# Side-chain changes in a nanobody designed against a head-to-tail stopper

The target was the head-to-tail stopper from Mementomorivirus, or possibly one domain of that protein.

Target sequence: MSAWSGTIAVEGRPTDDGRMLMPGRITWPDLPMPLREPDHGEEIGTVQTITREGDLLRATGTWNEAPEEIGLAINILGGESQFATDGAVMVVTGGRIAGVYTSENPAWPEARMDPTEPTT

Starting nanobody: QVQLQESGGGLVQAGGSLRLSCAASGSNFSELLMGWYRQAPGKQRELVAVIFGSETNYADSVKGRFTISRDNAKNTVYLQMDSLRPEDTAVYYCNAVLVYKFRSGYWGQGTQVTVSS

Structure prediction before any mutation:
Amino acid sequence: MSAWSGTIAVEGRPTDDGRMLMPGRITWPDLPMPLREPDHGEEIGTVQTITREGDLLRATGTWNEAPEEIGLAINILGGESQFATDGAVMVVTGGRIAGVYTSENPAWPEARMDPTEPTT
Amino acid sequence: QVQLQESGGGLVQAGGSLRLSCAASGSNFSELLMGWYRQAPGKQRELVAVIFGSETNYADSVKGRFTISRDNAKNTVYLQMDSLRPEDTAVYYCNAVLVYKFRSGYWGQGTQVTVSS
Repeated sequence: MSAWSGTIAVEGRPTDDGRMLMPGRITWPDLPMPLREPDHGEEIGTVQTITREGDLLRATGTWNEAPEEIGLAINILGGESQFATDGAVMVVTGGRIAGVYTSENPAWPEARMDPTEPTT
Repeated sequence: QVQLQESGGGLVQAGGSLRLSCAASGSNFSELLMGWYRQAPGKQRELVAVIFGSETNYADSVKGRFTISRDNAKNTVYLQMDSLRPEDTAVYYCNAVLVYKFRSGYWGQGTQVTVSS
């Protein structure tokens, strides 16, 4: 099994489709939790740590099968949200990460597994 | 999963009106955050209006002139555009997203709006 690290979400910056995670408000369960392929997807590994690093939610884990996509996405249960007071952004003000998935279409360009170190 | 089809674009004189429609197919239409974005040539795509349930919000540049609405029975969102100006000329895109799933939302193909002076 191989190790992975990457960004799973970005807080405090809107997505290009008008959503934003309020910094410091979302939570996650006791780890480890599954890493899955999208949409009823097969468990392909684990998420072992999640930490906040500036605006980034950073994660580490392992995978048993190399994913086809290196993008990463989260879904949230028990979410709370409201429109921002100015502008047309939906702010997610709370909730708990219920899943971490690989994705060909992550909500932020940073949301992806880190590249492996290059070899020459 | 969600497919979006815009209609209602066209050529209109300044001060005129148009109504855009976006028909959505797929599940859970009433639970989607729906929006209209626009992109003029050489510019970045910008948000115009959004609707979630009965709540709406607008970009400052269109407040008082544009109205977003939805008809859940028809799975359709509308953008009523009044008092149109040449600077409203753009391709208008419909967008749909599940608020709590942080993958990119779904986008329509766009409909051209051209406002002549």

The site combined strand residues, including Arg19, Ile74, Ile76, Phe83 and Met90, with loops bearing Asp17 and Asn105 to Trp108. The nanobody met it mainly through CDR3, supported by CDR1, CDR2 and the framework.

All structures and outcomes were computed, with each mutant judged by a modelled interface score rather than by experiment. Each was built on the running best and compared with it. Numbering is sequential along each chain, not by an antibody scheme. Changed positions belong to the nanobody, and the partners they touch belong to the target.

## N95T, V99A and Y100R

In CDR3, Asn95 grazed Asp17, and the Val99 backbone hydrogen-bonded to Arg19. Tyr100 paired its backbone with Ile76, lay against Gly79 to Ser81 and Val92, and hydrogen-bonded to Gly79 and Ser81. The mutant ranked far worse and could not be placed reliably on the target. Losing the extensively engaged tyrosine was a plausible cause, though the changes were not separated.

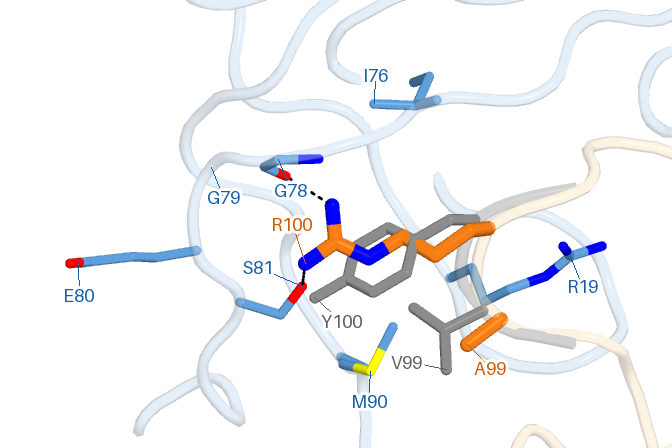
Y100R and V99A near target Arg19, Ile76 and Ser81, with old side chains in gray, new ones in orange and target residues in blue. Throughout, dashed lines are the polar contacts of just the one model drawn; the text follows the consensus of the predictions, so the two can differ.

## N95D, L98K and R103I

Asn95 lay at the edge of Asp17, while Leu98 and Arg103 hydrogen-bonded to Arg19 through their backbones. Predicted binding was greatly reduced, and no dependable arrangement emerged. An aspartate near Asp17 may have been repelled, but without a structure this remained conjecture.

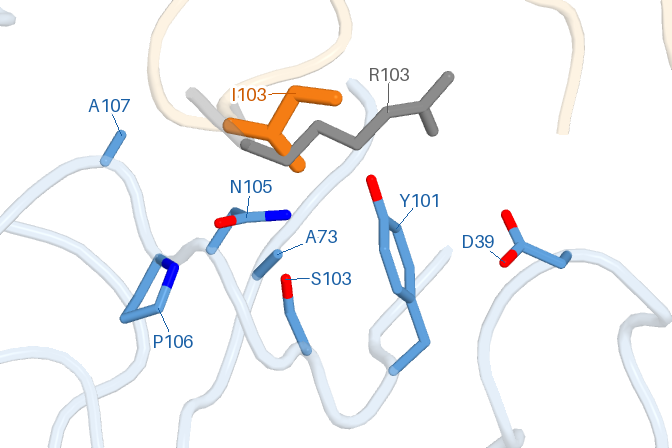
R103I beside target Asp39, Ala73 and Ser103.

## Y100F and F102Y

Tyr100 hydrogen-bonded to Gly79 and Ser81, while Phe102 sat among Arg19, Leu21, Ile74, Ile76, Ala107 and Trp108. The exchange was predicted to destabilize the complex severely, leaving its geometry uncertain. Although it merely moved a hydroxyl between rings, it may have removed a useful polar contact at 100, burdened a largely nonpolar pocket at 102, or both.

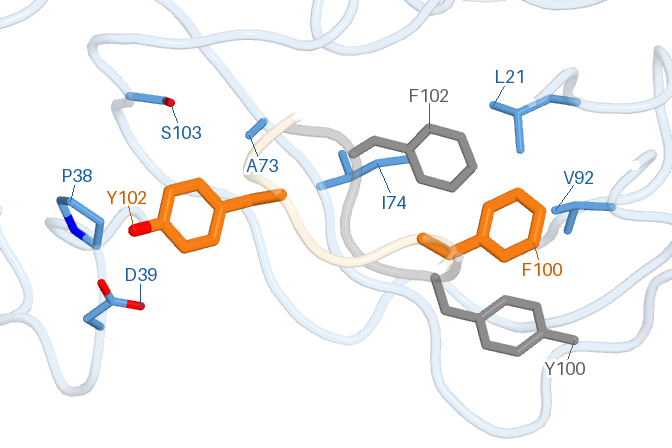
Y100F and F102Y, overlaid on the earlier design's pose, with target Leu21, Ile74 and Val92.

## V97R and F102W

Val97 rested against Asp17 and Arg19, and Phe102 occupied its pocket. The mutant was inferior by the score. Trp102 reached additional residues, including Met20 and Val92. Arg97 hydrogen-bonded to the Asp17 backbone but brought positive charge close to Arg19, a likely penalty.

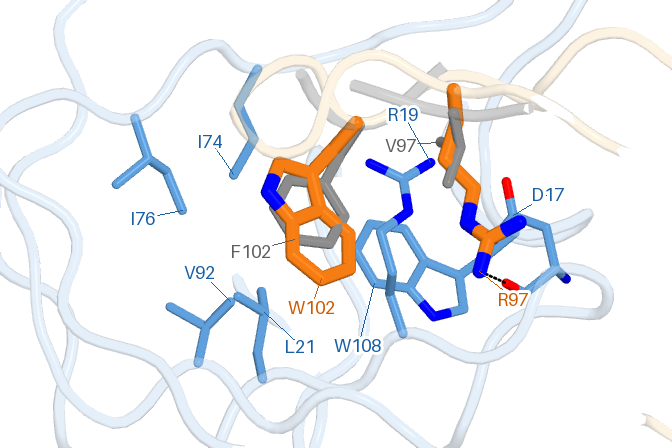
F102W and V97R among target Asp17, Arg19, Leu21 and Trp108.

## N57S

Asn57 in CDR2 touched Phe83 and Ala88 and hydrogen-bonded to the backbones of Ala84 and Gly87. Predicted binding was essentially unchanged, and serine was not adopted. It kept the packing without the hydrogen bonds, suggesting that those bonds contributed little.

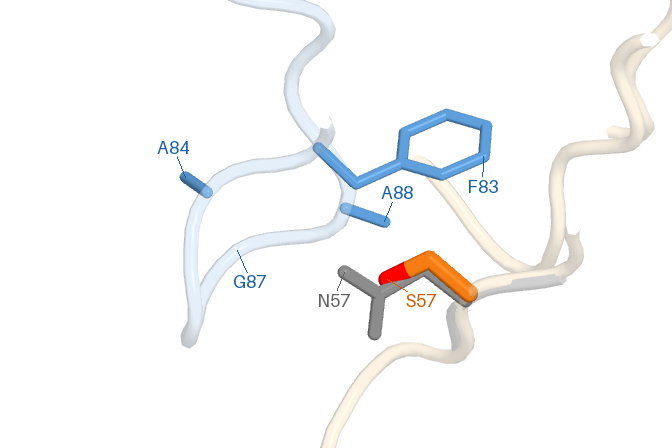
N57S beside target Phe83, Ala84, Gly87 and Ala88.

## F52Y and S104R

Phe52 in CDR2 lay against Phe83 and Met90. Ser104 in CDR3 paired its backbone with Asn105 and hydrogen-bonded to Pro106. Predicted affinity increased, making this mutant the running best. Tyr52 preserved the ring contacts, Arg104 kept Asn105 but lost the Pro106 bond, and the nanobody's Val99 reached Met90. Arginine may have suited the acidic loop nearby, but neither change could be credited alone.

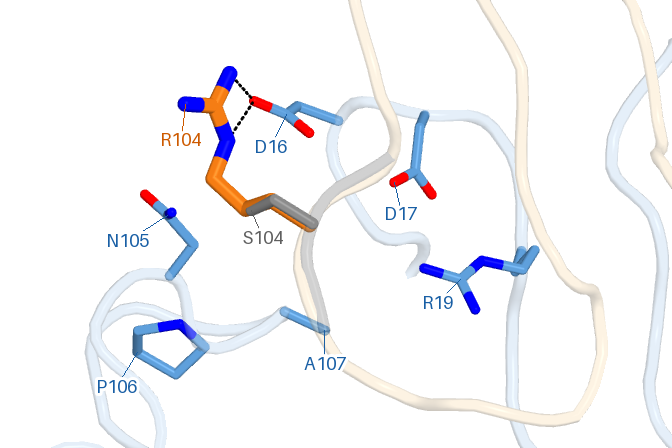
S104R near target Asp16, Asp17 and Asn105.

## L33M

Leu33 in CDR1 contacted Phe83 and Met90. Methionine was predicted to stabilize the complex and was carried forward. It touched only Met90, and contacts from the nanobody's Tyr52 to Phe83 and Val99 to Met90 also disappeared. The contacts therefore did not explain the gain, although a flexible, unbranched chain may have fitted more comfortably.

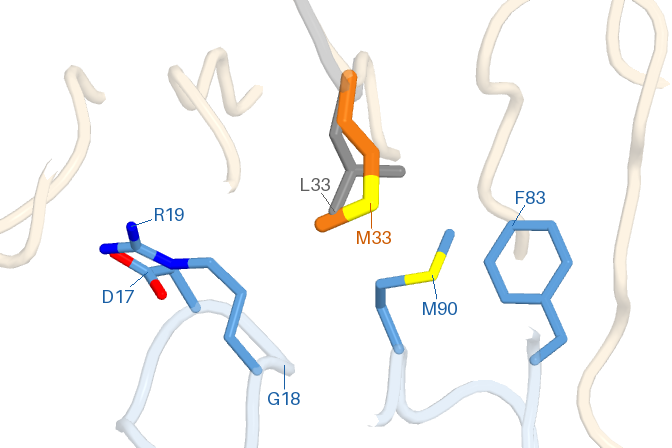
L33M near target Arg19, Phe83 and Met90.

## V97I and R104G

Val97 adjoined Asp17 and Arg19, while Arg104 lay against Asn105 and now formed a salt bridge with Asp16. This mutant ranked worse. Ile97 kept the same partners, whereas Gly104 retained only the backbone bond to Asn105. Crowding at 97 or lost packing and greater flexibility at 104 could have been responsible.

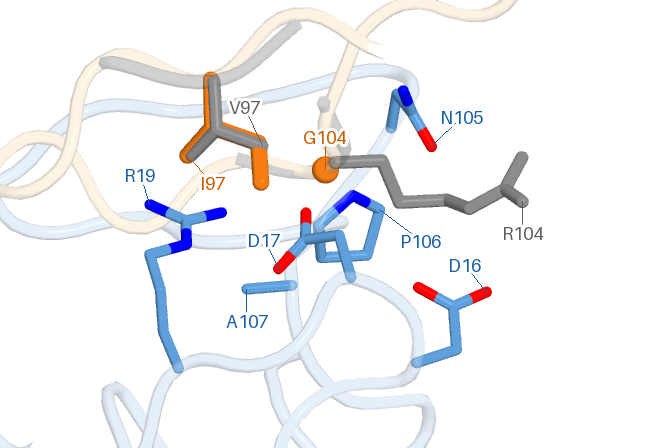
R104G and V97I with target Asp16, Asp17, Arg19 and Asn105.

## Y52H and G105Q

Tyr52 touched Met90, and the backbone of Gly105 in CDR3 hydrogen-bonded to Asp17. Predicted affinity decreased. His52 still reached Met90, but Gln105 leaned against Asp17 without the bond. The nanobody's Phe102 also lost Ile76 and its Arg103 lost Arg19, suggesting that a side chain at 105 had displaced the loop.

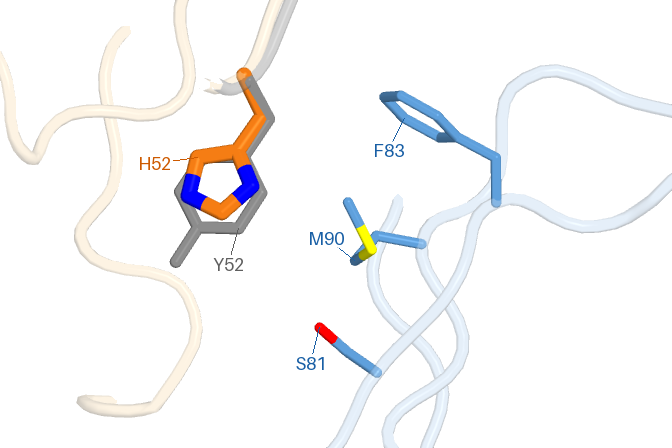
Y52H beside target Ser81, Phe83 and Met90.

## N57R, K101V and R104A

Asn57 touched Phe83 and Ala88 and bonded to Gly87. Lys101 lay against Asn75 with its backbone bonded to Arg19, and Arg104 engaged Asp16 and Asn105. The mutant was superior by the score and became the running best.

Arg57 kept the packing, Val101 the Arg19 bond and Ala104 the Asn105 contacts, so the Asp16 salt bridge appeared dispensable. The nanobody's Met33 and Tyr52 regained Phe83, and its Val99 regained Met90. Closer seating on this hydrophobic patch may have helped, though no single change was isolated.

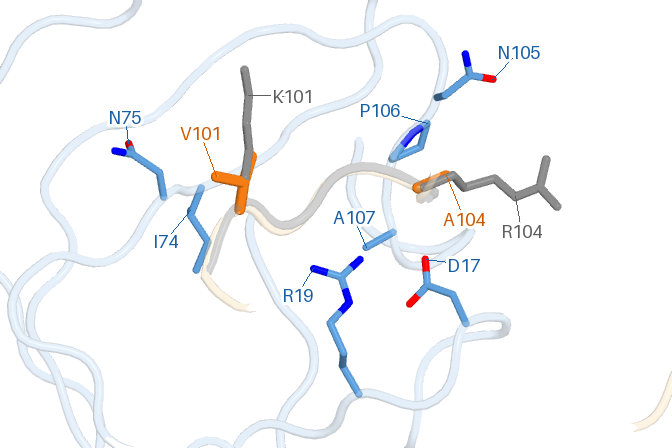
R104A and K101V near target Arg19, Asn75 and Asn105.

## F102W

Phe102 was enclosed by residues including Leu21, Ile74, Ile76, Val92 and Trp108. With tryptophan the design ranked about the same, and phenylalanine stayed. The larger ring added Met20 and a backbone bond to Ala107, while the nanobody's Tyr37 lost its bond to Asp17. This tolerance pointed to V97R as the likelier liability in the earlier pairing, although the background differed.

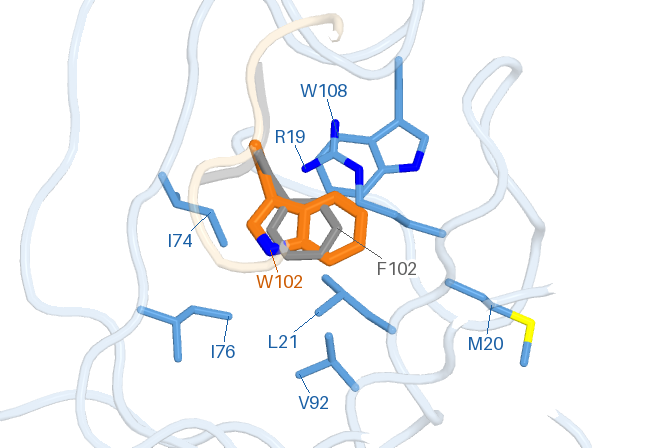
F102W among target Met20, Leu21, Ile74 and Trp108.

## L98M, R103L and G105P

The backbones of Leu98 and Arg103 bonded to Arg19, and that of Gly105 to Asp17. Arg103 also formed a salt bridge with Asp39. Predicted binding was reduced. Both Arg19 bonds survived, but Leu103 exchanged Asp39 for Ala73, and Pro105 touched Asp17 without bonding. Proline has no amide hydrogen to donate, making it a reasonable suspect.

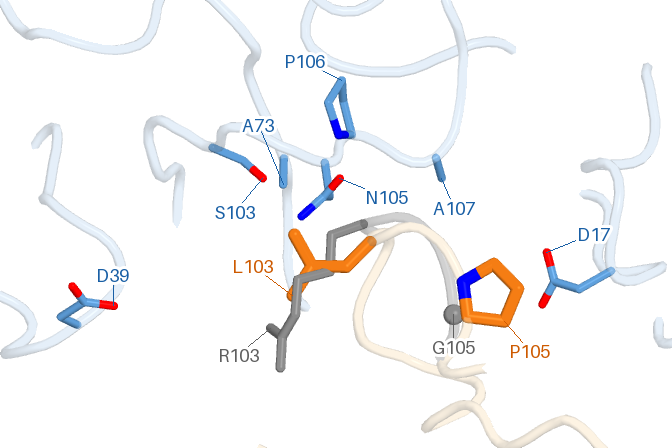
R103L and G105P near target Asp17, Asp39 and Ala73.

## R57V and N95G

Arg57 lay across Phe83 and Ala88, while Asn95 only brushed Asp17. The mutant was markedly inferior by the score. Val57 touched Phe83 and Gly87, and Gly95 had no persistent partner. These modest differences scarcely accounted for so large a loss; glycine may have loosened the base of CDR3.

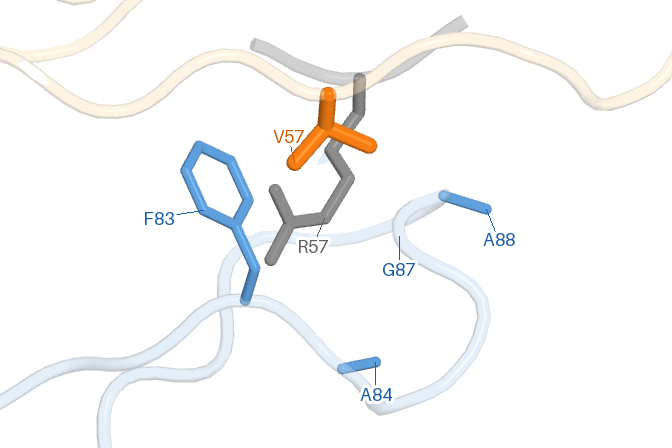
R57V beside target Phe83, Gly87 and Ala88.

## M33W and Y52E

Met33 and Tyr52 both contacted Phe83 and Met90, with Met33 also reaching Arg19. Predicted affinity decreased sharply. Trp33 added Gly18, but Glu52 made no lasting contact and the nanobody's Val99 lost Met90. A carboxylate probably suited the hydrophobic patch poorly, and the bulky indole may have crowded it.

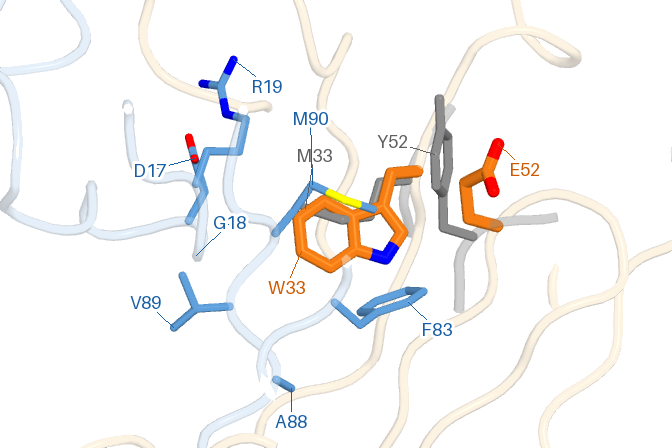
M33W and Y52E around target Arg19, Phe83 and Met90.

## V97I

Val97 sat against Asp17 and Arg19. Isoleucine alone was predicted to destabilize the complex. Its partners were the same, but the nanobody's Phe102 lost Thr15, suggesting too little room for even one extra carbon. This change might also have explained the earlier loss alongside R104G.

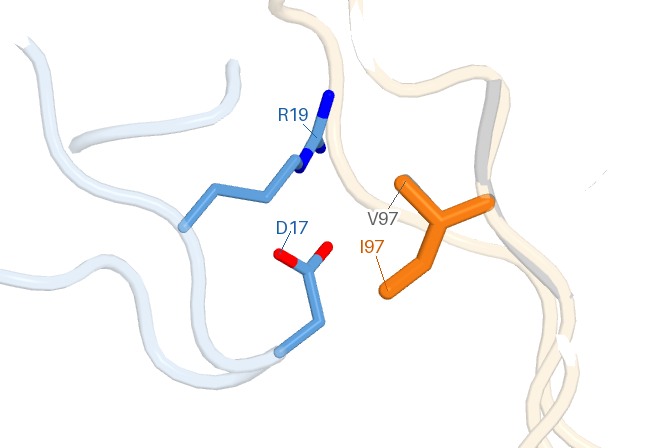
V97I beside target Asp17 and Arg19.

## L98G

Leu98 engaged Arg19 only through its backbone. Predicted binding stayed about level, and leucine was retained. Glycine preserved that bond, although the nanobody's Val99 lost Arg19 and its Phe102 lost Ile74. The leucine side chain seemed to matter little to the interface.

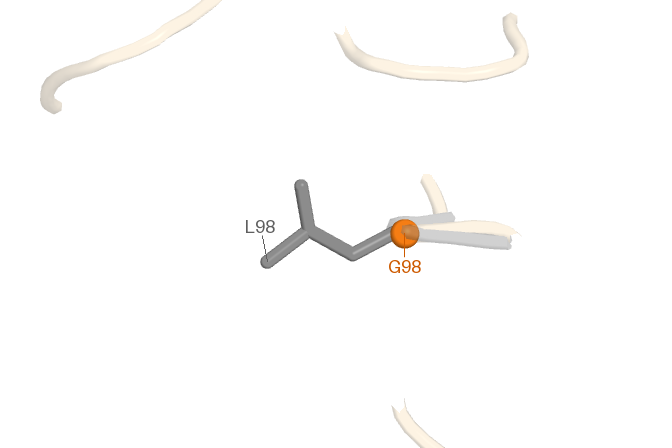
L98G, with no target residue near enough to be drawn.

## Y52D, R57L and Y100K

Tyr52 contacted Phe83 and Met90, Arg57 contacted Phe83 and Ala88, and Tyr100 spanned Ile76, Gly79 to Ser81 and Val92. The mutant ranked worse. Asp52 kept its partners, and Leu57 traded Ala88 for Val89. Lys100 held Ile76 and bonded to Gly78 and Gly79, but lost Glu80, Ser81 and Val92. Replacing either ring with a charge could have weakened the packing.

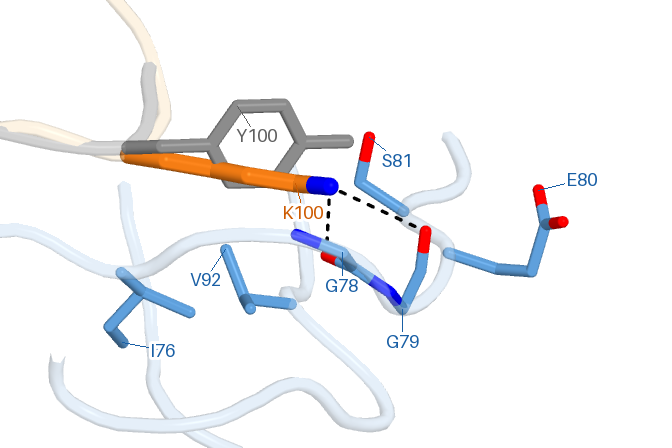
Y100K near target Ile76, Gly79, Ser81 and Val92.

## N95Y

Asn95 made only marginal contact with Asp17. The tyrosine mutant was inferior by the score. Its ring pressed against Asp17, while the nanobody's Tyr37 lost its hydrogen bond to that residue. Added bulk apparently disturbed a useful neighboring interaction.

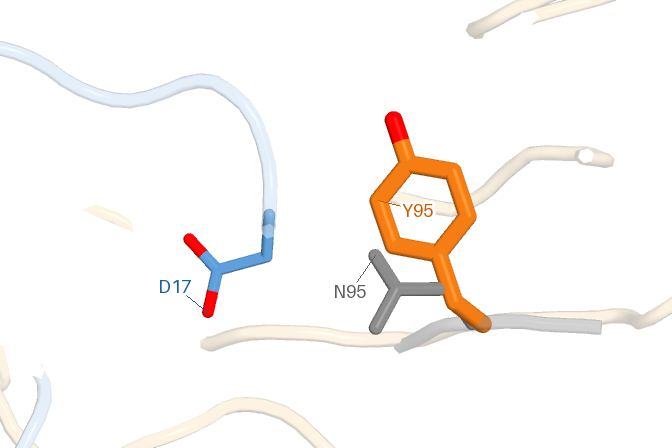
N95Y beside target Asp17.

## R103S

Arg103 formed a salt bridge with Asp39 and a backbone bond to Arg19. Predicted binding was practically unaltered, and the running best stood. Serine kept only the backbone bond, implying that the salt bridge added little and strengthening the suspicion of G105P in the earlier combination.

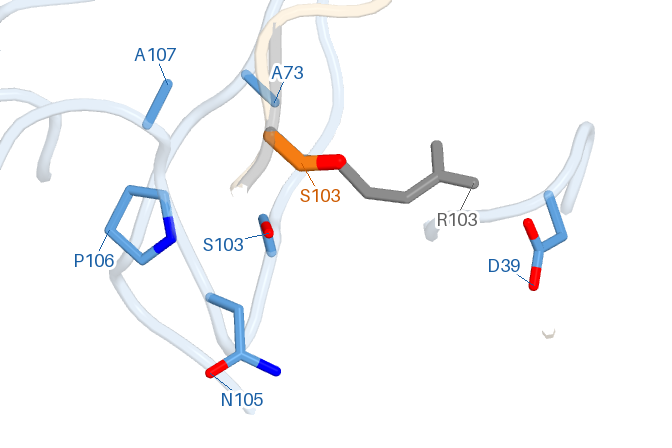
R103S near target Asp39, Ala73 and Ser103.

## The final design

The best design carried L33M, F52Y, N57R, K101V and S104A relative to the start. It ranked far better than the starting nanobody, and its interface was predicted with confidence.

Final sequence: QVQLQESGGGLVQAGGSLRLSCAASGSNFSELMMGWYRQAPGKQRELVAVIYGSETRYADSVKGRFTISRDNAKNTVYLQMDSLRPEDTAVYYCNAVLVYVFRAGYWGQGTQVTVSS

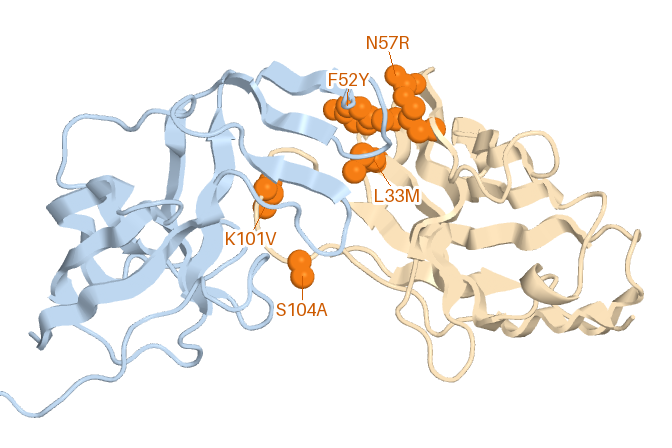
The final complex, with the target in pale blue, the nanobody in pale orange and side chains differing from the start as orange spheres.

## What the target wants from a binder

The predictions favored a CDR3 whose backbone bonded to target Arg19, Ile74, Ile76 and Asn105, anchored by two aromatic side chains. These were tyrosine at 100, facing target Gly79 to Ser81, and phenylalanine or tryptophan at 102, in the largely nonpolar pocket. Over target Phe83 and Met90, they favored methionine at 33 and an uncharged aromatic ring at 52. Near target Asp17, they favored compact residues: Asn95, Val97 and Gly105, alongside the framework's Tyr37.

Nanobody positions 57, 98, 101, 103 and 104 accepted some variation, and salt bridges to target Asp16 and Asp39 appeared unnecessary. The clearest thing to avoid was extra bulk at 95 or 97. Other replacements of Asn95, any replacement of Tyr100 or Gly105, tyrosine at 102, tryptophan at 33 and acidic residues at 52 were also associated with reduced predicted binding, though only in combination with other changes.